The target was hypoxanthine phosphoribosyltransferase from Entomoplasmatales, an enzyme of purine salvage. The site addressed by the binder comprised an exposed β-strand, a neighbouring helix and the loops around them. Nothing was measured experimentally: all structures and binding effects were computational predictions.

The target sequence, which may represent a single domain, was: MNFKHNLKVLISKEDIEKGIVSLADQINQKYKDEQVSLIAIMNGSVFFFADLARKLNMPIKMDTIVVSSYSGTESTREIKFHKEITKPIVTNQNVIIIEDIIDTGQTLTAVYEYLQSLNPKSLEIVTLADKVGCHNDFKYEYKSIFQVPNKFVVGYGFEIDDLYRQLDQIYSVED

The starting design was a 72-residue minibinder: GISLNGSRVIHHAVDGKSELSVIFHDDDGTLRVAHFMVDSADEDDVRAAILDFLPDFYRRHQARKAAERAAQ

The predicted pose of the binder on its target:
Amino acid sequence: MNFKHNLKVLISKEDIEKGIVSLADQINQKYKDEQVSLIAIMNGSVFFFADLARKLNMPIKMDTIVVSSYSGTESTREIKFHKEITKPIVTNQNVIIIEDIIDTGQTLTAVYEYLQSLNPKSLEIVTLADKVGCHNDFKYEYKSIFQVPNKFVVGYGFEIDDLYRQLDQIYSVED
Amino acid sequence: GISLNGSRVIHHAVDGKSELSVIFHDDDGTLRVAHFMVDSADEDDVRAAILDFLPDFYRRHQARKAAERAAQ
């Protein structure tokens, strides 16, 4: 497959693995002897979700959410849910929202508020990446494995035009 | 939280203003979350703004759907 863009390794395969192992160890310790529901916001989180889930030691349930931004002409920010959760795995459960990146935080705000409305026992956010300087008004706590610059990134689920998702490292796109 | 006709509202008052998230299903049954600002922290003003938003949202949504159908 010939890629048109100049790609520079930003986060190596080894560093991704180390980061996910470290996060999994924290989750395994925090939820020892409990059950956790993992809810991934697709599609960018697909590889992160899979790799993290396989490192957890407690009973888990898994589902996905698909959303898009509504592009109206008003100042209102709206998120449309193309796929809600399909299983009763939120109410009175420990829930972890899994996202590939927090940039503006609009998607995470909507998903967090929706899931919180279902009265979970606990609700937290984990992201693979944190895009520095893009979410000053985000009001919920979250954990991120990596900080990335305000640039396009591709690989390990990240894409441009749905390309590059299958690459096993995270790259910055260079001019 | 304010609840209106099965919609759920999350209200954060900051510096005399309100940030609102309205969680609702539209006429097609699609879940939506809308976020907007109200220039007041008073609950009666917030309630009035939400009631105004919901009818206006439905009107705009229906108009857009009608335009999409006519373009087919």

In the starting model, the binder's fourth strand paired with the target strand, with binder Leu31, Val33 and His35 forming backbone hydrogen bonds to target Phe81, Ile79 and Arg77, respectively. The binder's second and third strands met the target helix at Glu113, Tyr114 and Ser117 and reached a target loop at Lys139. Each round modified the best design so far.

## Round 1: H35T

The mutation H35T altered the binder histidine whose backbone bonded to target Arg77. Versus the starting design, it was predicted to bind about equally well and was not kept. Threonine preserved the backbone bond and rested against Arg77, while binder Arg64 gained a salt bridge to target Glu78, but these additions brought no evident advantage.

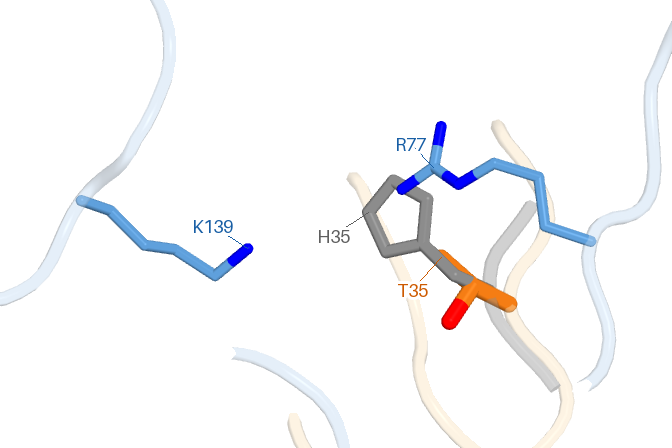
H35T is shown with target Arg77 and Lys139, with the old side chain in gray, the new one in orange and target residues in blue. These views use one predicted model apiece and draw its polar contacts as dashes; the text goes by what most predictions agree on, which may be fewer bonds.

## Round 2: L31K and R32K

L31K and R32K changed adjacent residues of the pairing strand. Binder Leu31 had lain against target Phe81, Glu84 and Tyr114, while binder Arg32 had formed a salt bridge with target Glu78 and touched the like-charged Lys80. For this pair, the model expected binding to fall sharply, and it was discarded. The binder could no longer be placed reliably. A charge in the largely aromatic surroundings of Leu31 was a plausible cause, although the two mutations were not tested separately.

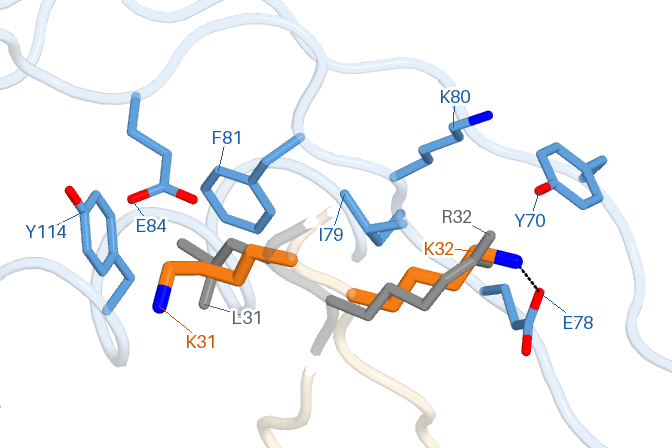
L31K and R32K are shown with target Tyr70, Glu78, Ile79, Lys80, Phe81, Glu84 and Tyr114.

## Round 3: T30D

T30D placed a carboxylate where binder Thr30 had touched target Lys80. With this mutation, the modelled complex seemed more tightly bound, and it became the best design so far. Asp30 kept the contact and added a salt bridge to Lys80, while target Glu78 exchanged its salt bridge with binder Arg32 for one with binder Arg60. A side chain better suited to the lysine's amino group may have helped, as may the rearrangement around Glu78.

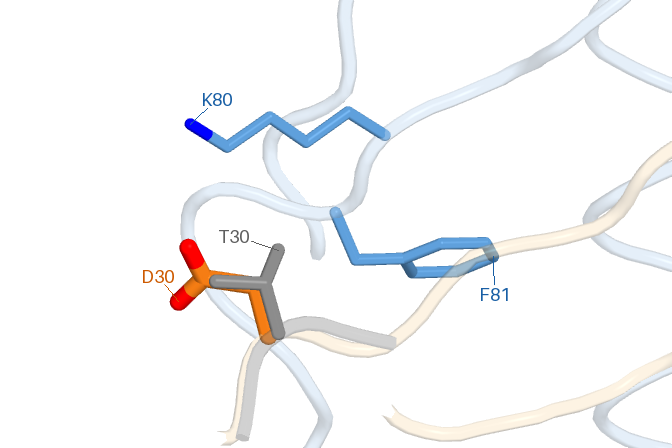
T30D is shown beside target Lys80 and Phe81.

## Round 4: V33A

V33A shortened a binder side chain that had contacted target Phe81 and Ala110. Versus the best design so far, it was predicted to bind about as well, and valine was retained. Alanine kept the backbone bond to target Ile79 and the Ala110 contact but no longer reached Phe81, and binder His12 lost its hydrogen bond to target Tyr140. The extra bulk of valine apparently contributed little.

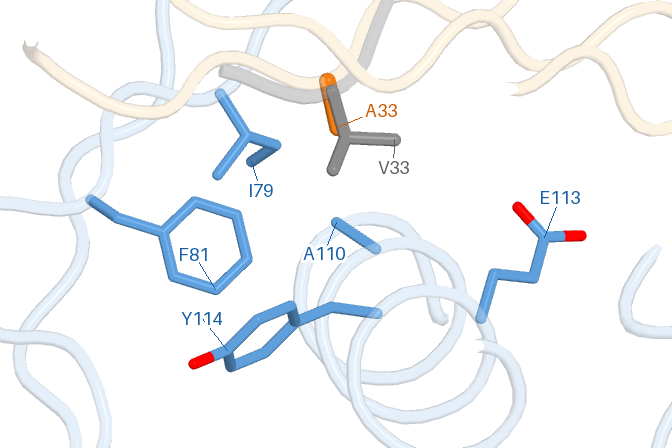
V33A is shown among target Ile79, Phe81, Ala110, Glu113 and Tyr114.

## Round 5: L31K and A34G

L31K was next combined with A34G. Binder Leu31 had nestled against target Phe81, Glu84 and Tyr114, whereas binder Ala34 had only grazed target Arg77 and Glu78. For this combination, the model expected binding to fall steeply, and neither mutation was kept. Again, no dependable arrangement of the complex emerged. The recurrence cast suspicion on Lys31, though the flexibility of glycine could also have destabilized the strand.

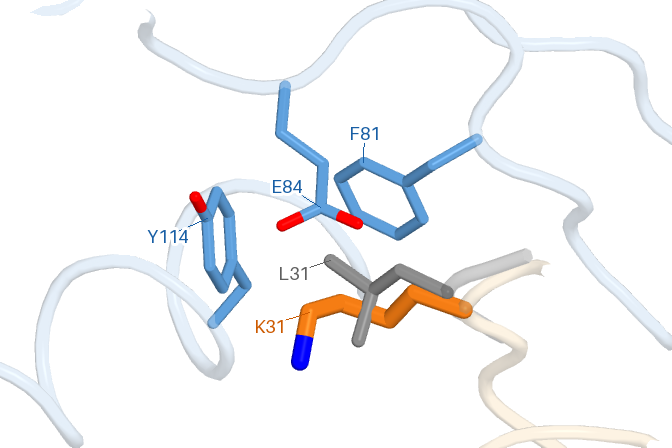
L31K is shown with target Phe81, Glu84 and Tyr114.

## Round 6: D30N

D30N replaced binder Asp30, the salt-bridge partner of target Lys80, with a neutral amide of similar shape. With this mutation, the modelled complex seemed about as tightly bound, and aspartate stayed. Asn30 still lay against Lys80 without the salt bridge. The gain in round 3 therefore probably owed less to formal charge than to the shape or polarity shared by aspartate and asparagine.

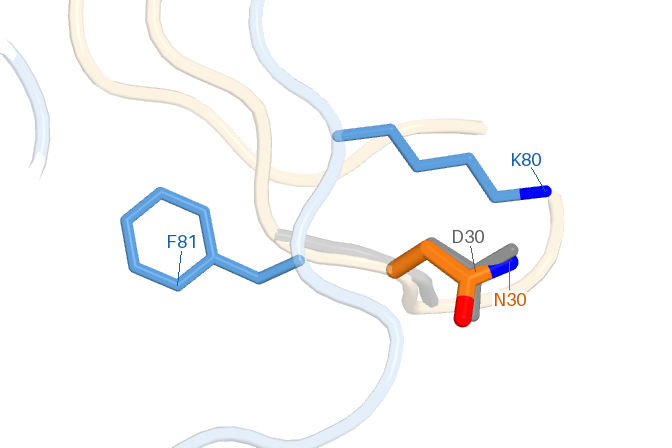
D30N is shown beside target Lys80 and Phe81.

## Round 7: R32W

R32W replaced binder Arg32, which had leaned on target Lys80 and brought two positive charges close together. Versus the best design so far, it was predicted to bind better and was carried forward. Trp32 spread across target Tyr70, Glu78, Ile79 and Lys80. Its broad ring and the removal of repulsion probably outweighed two losses elsewhere: the hydrogen bond from binder His12 to target Tyr140, and the contact of binder Ile23 with target Glu113.

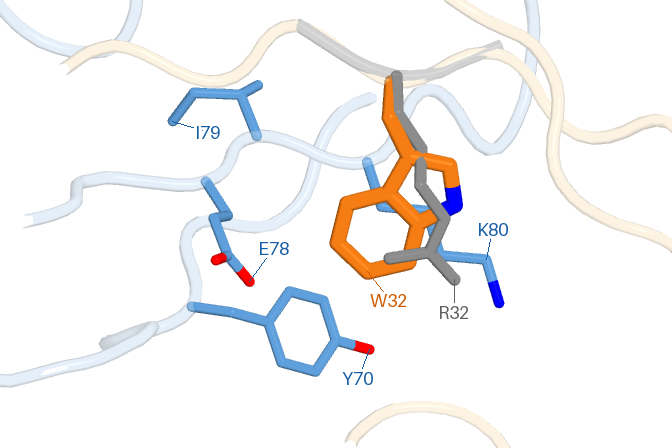
R32W is shown with target Tyr70, Glu78, Ile79 and Lys80.

## Round 8: H35T and P55A

H35T returned together with P55A. Binder His35 by then touched target Thr109 and Ala110 besides bonding to Arg77, while Pro55, in the binder's helix, had no lasting target contact. For this pair, the model expected binding to rise, and both mutations were adopted. Thr35 kept only the backbone bond, Ala55 made no stable contact, and binder Phe57 left target Glu78, so the contacts did not explain the gain. Replacing proline may have regularized the helix, especially as H35T had been neutral in an earlier background, but P55A was never tested alone.

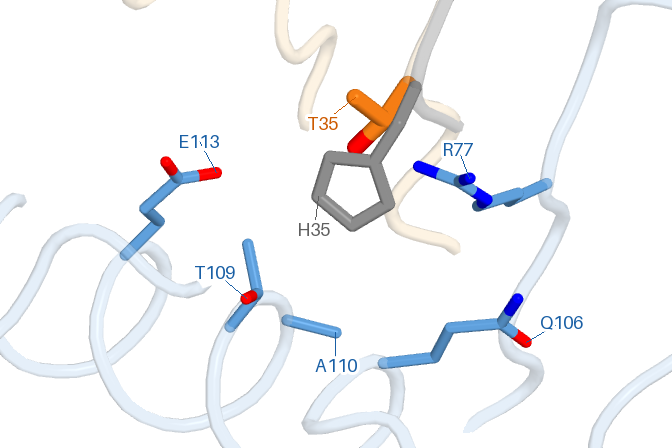
H35T is shown with target Arg77, Gln106, Thr109, Ala110 and Glu113.

## Round 9: D52E

D52E lengthened an acidic residue of the binder's helix that had no persistent contact with the target. With this mutation, the modelled complex seemed about as tightly bound, and it was not retained. Glu52 likewise found no steady partner, consistent with a conservative change outside the interface.

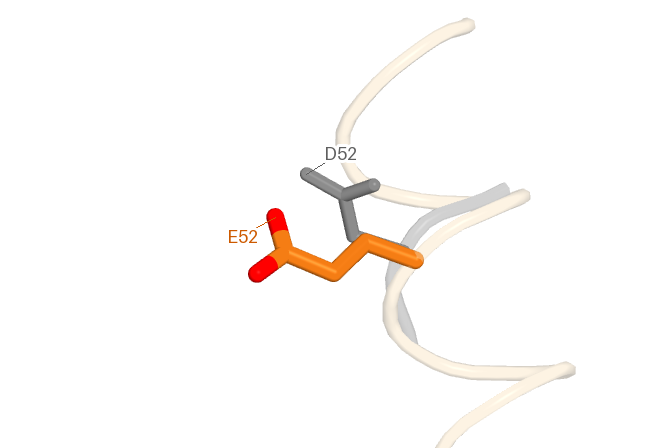
D52E is shown with no target residue close enough to be drawn.

## Round 10: D42E

D42E made the same exchange at a binder loop position that had not steadily engaged the target. Versus the best design so far, it was predicted to bind about equally well and was set aside. Glu42 preserved the charge and formed no lasting contact, which probably accounted for the result.

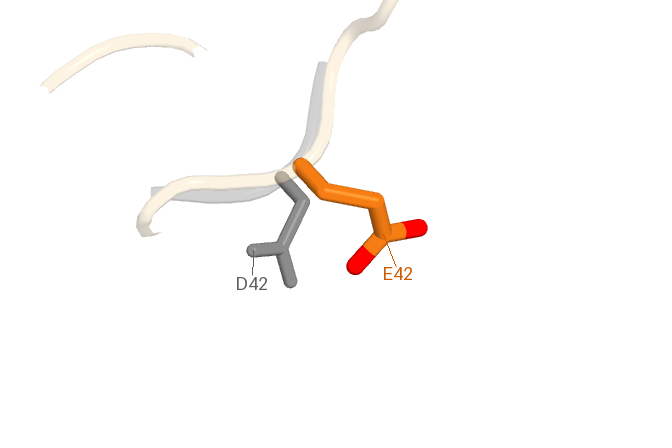
D42E is shown without target residues, none being near enough.

## Round 11: S21K

S21K altered binder Ser21, on the third strand, which had hydrogen-bonded to target Glu113. For this mutation, the model expected binding to fall, and serine was kept. Lys21 lay against Glu113 and formed a salt bridge with it, but also approached the positive charge of target Lys139. That repulsion, or the cost of fitting a long side chain in place of a compact one, may have outweighed the new ion pair.

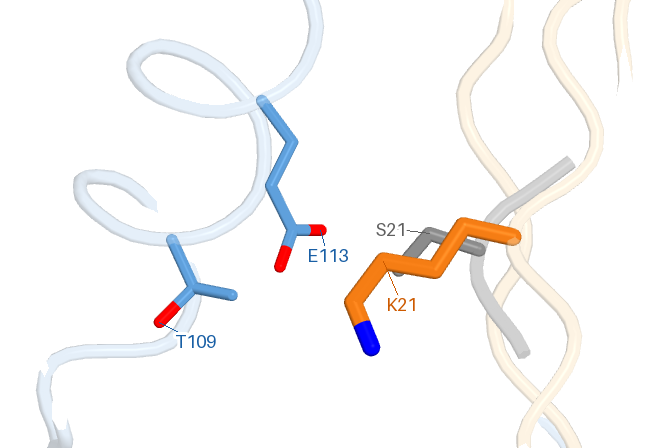
S21K is shown with target Thr109 and Glu113.

## Round 12: W32V

W32V removed the binder ring that had covered target Tyr70, Glu78, Ile79 and Lys80. With this mutation, the modelled complex seemed more loosely bound, and tryptophan remained. Val32 only brushed Tyr70 and Ile79, although binder Phe57 regained contact with Glu78. Because valine was also uncharged, the result suggested that tryptophan's value lay in the surface it covered, beyond any relief of repulsion.

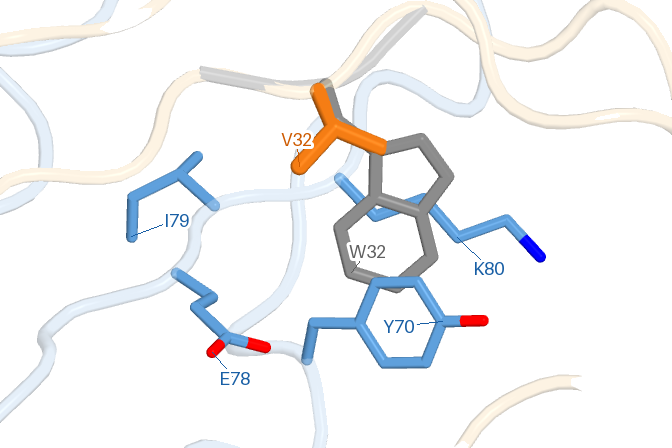
W32V is shown with target Tyr70, Glu78, Ile79 and Lys80.

## Round 13: E19D and I23N

E19D and I23N both changed the binder's third strand, where Glu19 had formed a salt bridge with target Lys139 and Ile23 had rested on target Tyr114. Versus the best design so far, the pair was predicted to bind worse and was rejected. Asp19 scarcely reached Lys139, and Asn23 made only glancing contact with target Glu113, Tyr114 and Ser117. The shorter acid, the loss of hydrophobic packing, or both could have been responsible.

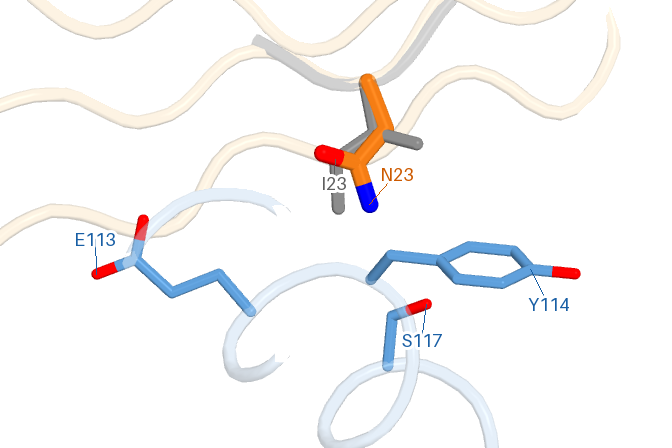
I23N is shown with target Glu113, Tyr114 and Ser117.

## Round 14: R60Y

R60Y replaced an arginine in the binder's helix that had formed a salt bridge with target Glu78. For this mutation, the model expected binding to hold roughly steady, and arginine was retained. Tyr60 touched target Gly72 and Glu78 and hydrogen-bonded to the latter. Binder Arg64 gained a contact with target Tyr70 and a salt bridge to Glu78, against which binder Phe57 replaced Phe53. These exchanges appeared to offset one another.

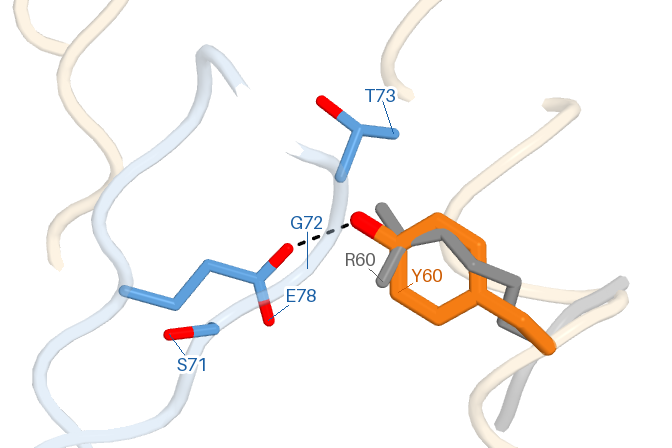
R60Y is shown with target Ser71, Gly72, Thr73 and Glu78.

## Round 15: M37F

M37F changed a residue of the binder's fourth strand that had only skimmed target Ser75. With this mutation, the modelled complex seemed about as tightly bound, and methionine stayed. Phe37 made the same marginal contact, suggesting that little target surface was available to a ring there.

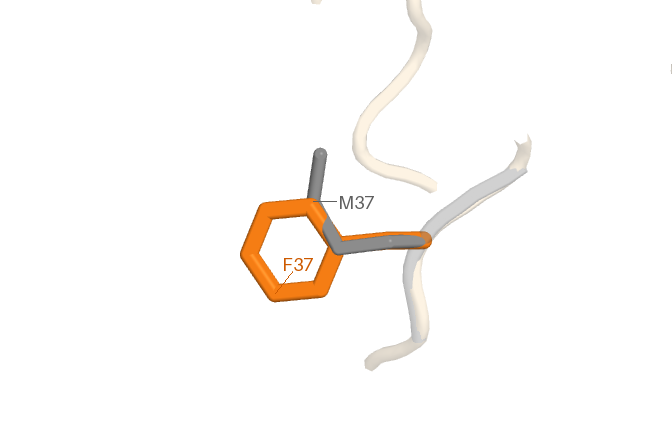
M37F is shown with no target residue near enough to be drawn.

## Round 16: G16P

G16P replaced a binder loop glycine that had no stable target contact. Versus the best design so far, it was predicted to bind better and was adopted. Pro16 made no steady contact either, but the surrounding interface shifted. Binder His11 met target Ser117, binder Asp15 formed a salt bridge with target Lys139, and binder Ser21 settled against target Glu113, while binder Ile10 and His12 left Glu113 and Lys139, respectively. Proline may have restricted the loop and thereby repositioned the adjoining strands.

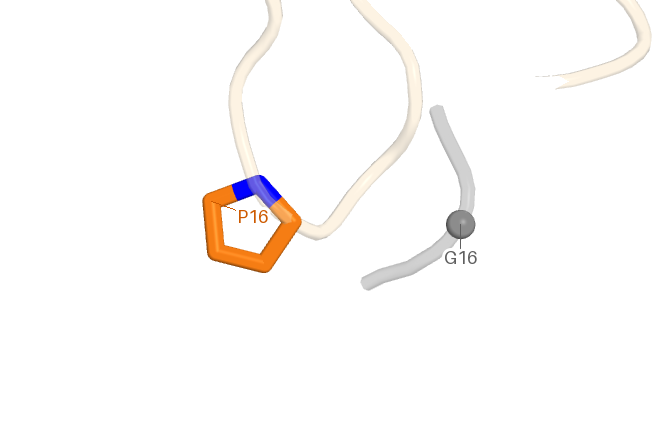
G16P is shown with the old binder laid onto the new pose and no target residue close enough to be drawn.

## The resulting design and the target's preferences

The best design overall came from round 16 and carried G16P, T30D, R32W, H35T and P55A. It was predicted to bind far better than the starting design, with a confidently modelled interface.

Its sequence was: GISLNGSRVIHHAVDPKSELSVIFHDDDGDLWVATFMVDSADEDDVRAAILDFLADFYRRHQARKAAERAAQ

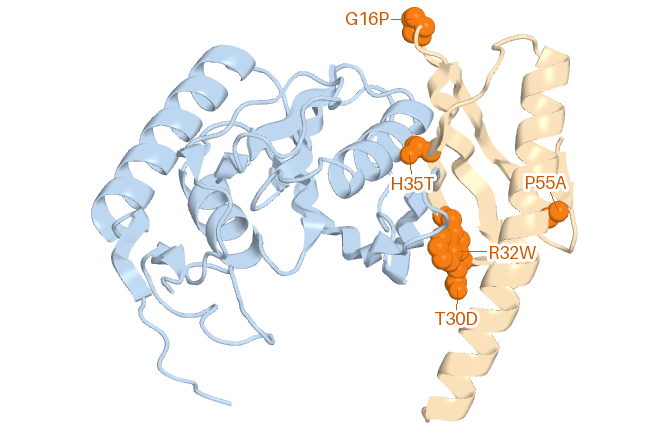
The whole final complex is shown with the target in pale blue, the binder in pale orange and the side chains that differ from the start as orange spheres.

The predictions favored a binder strand paired through its backbone with target Arg77, Ile79 and Phe81. Along it, they favored hydrophobic leucine at binder position 31, against target Phe81 and Tyr114, and a large aromatic residue at 32, spanning target Tyr70 and Glu78 to Lys80. Aspartate or asparagine suited position 30 beside target Lys80, and either valine or alanine served at 33.

On the adjacent binder strand, the favored designs kept a long acidic side chain at 19 for target Lys139, a small hydrogen-bonding one at 21 for target Glu113, and a hydrophobic one at 23 for target Tyr114. Proline was preferred at binder loop position 16, as was the combination of Thr35 and Ala55, while positions 37, 42, 52 and 60 tolerated the substitutions tried. The predictions argued against lysine at binder position 21 and a small residue at 32. On the less direct evidence of paired mutations, they also argued against lysine at 31 and against shortening residue 19 while making residue 23 polar.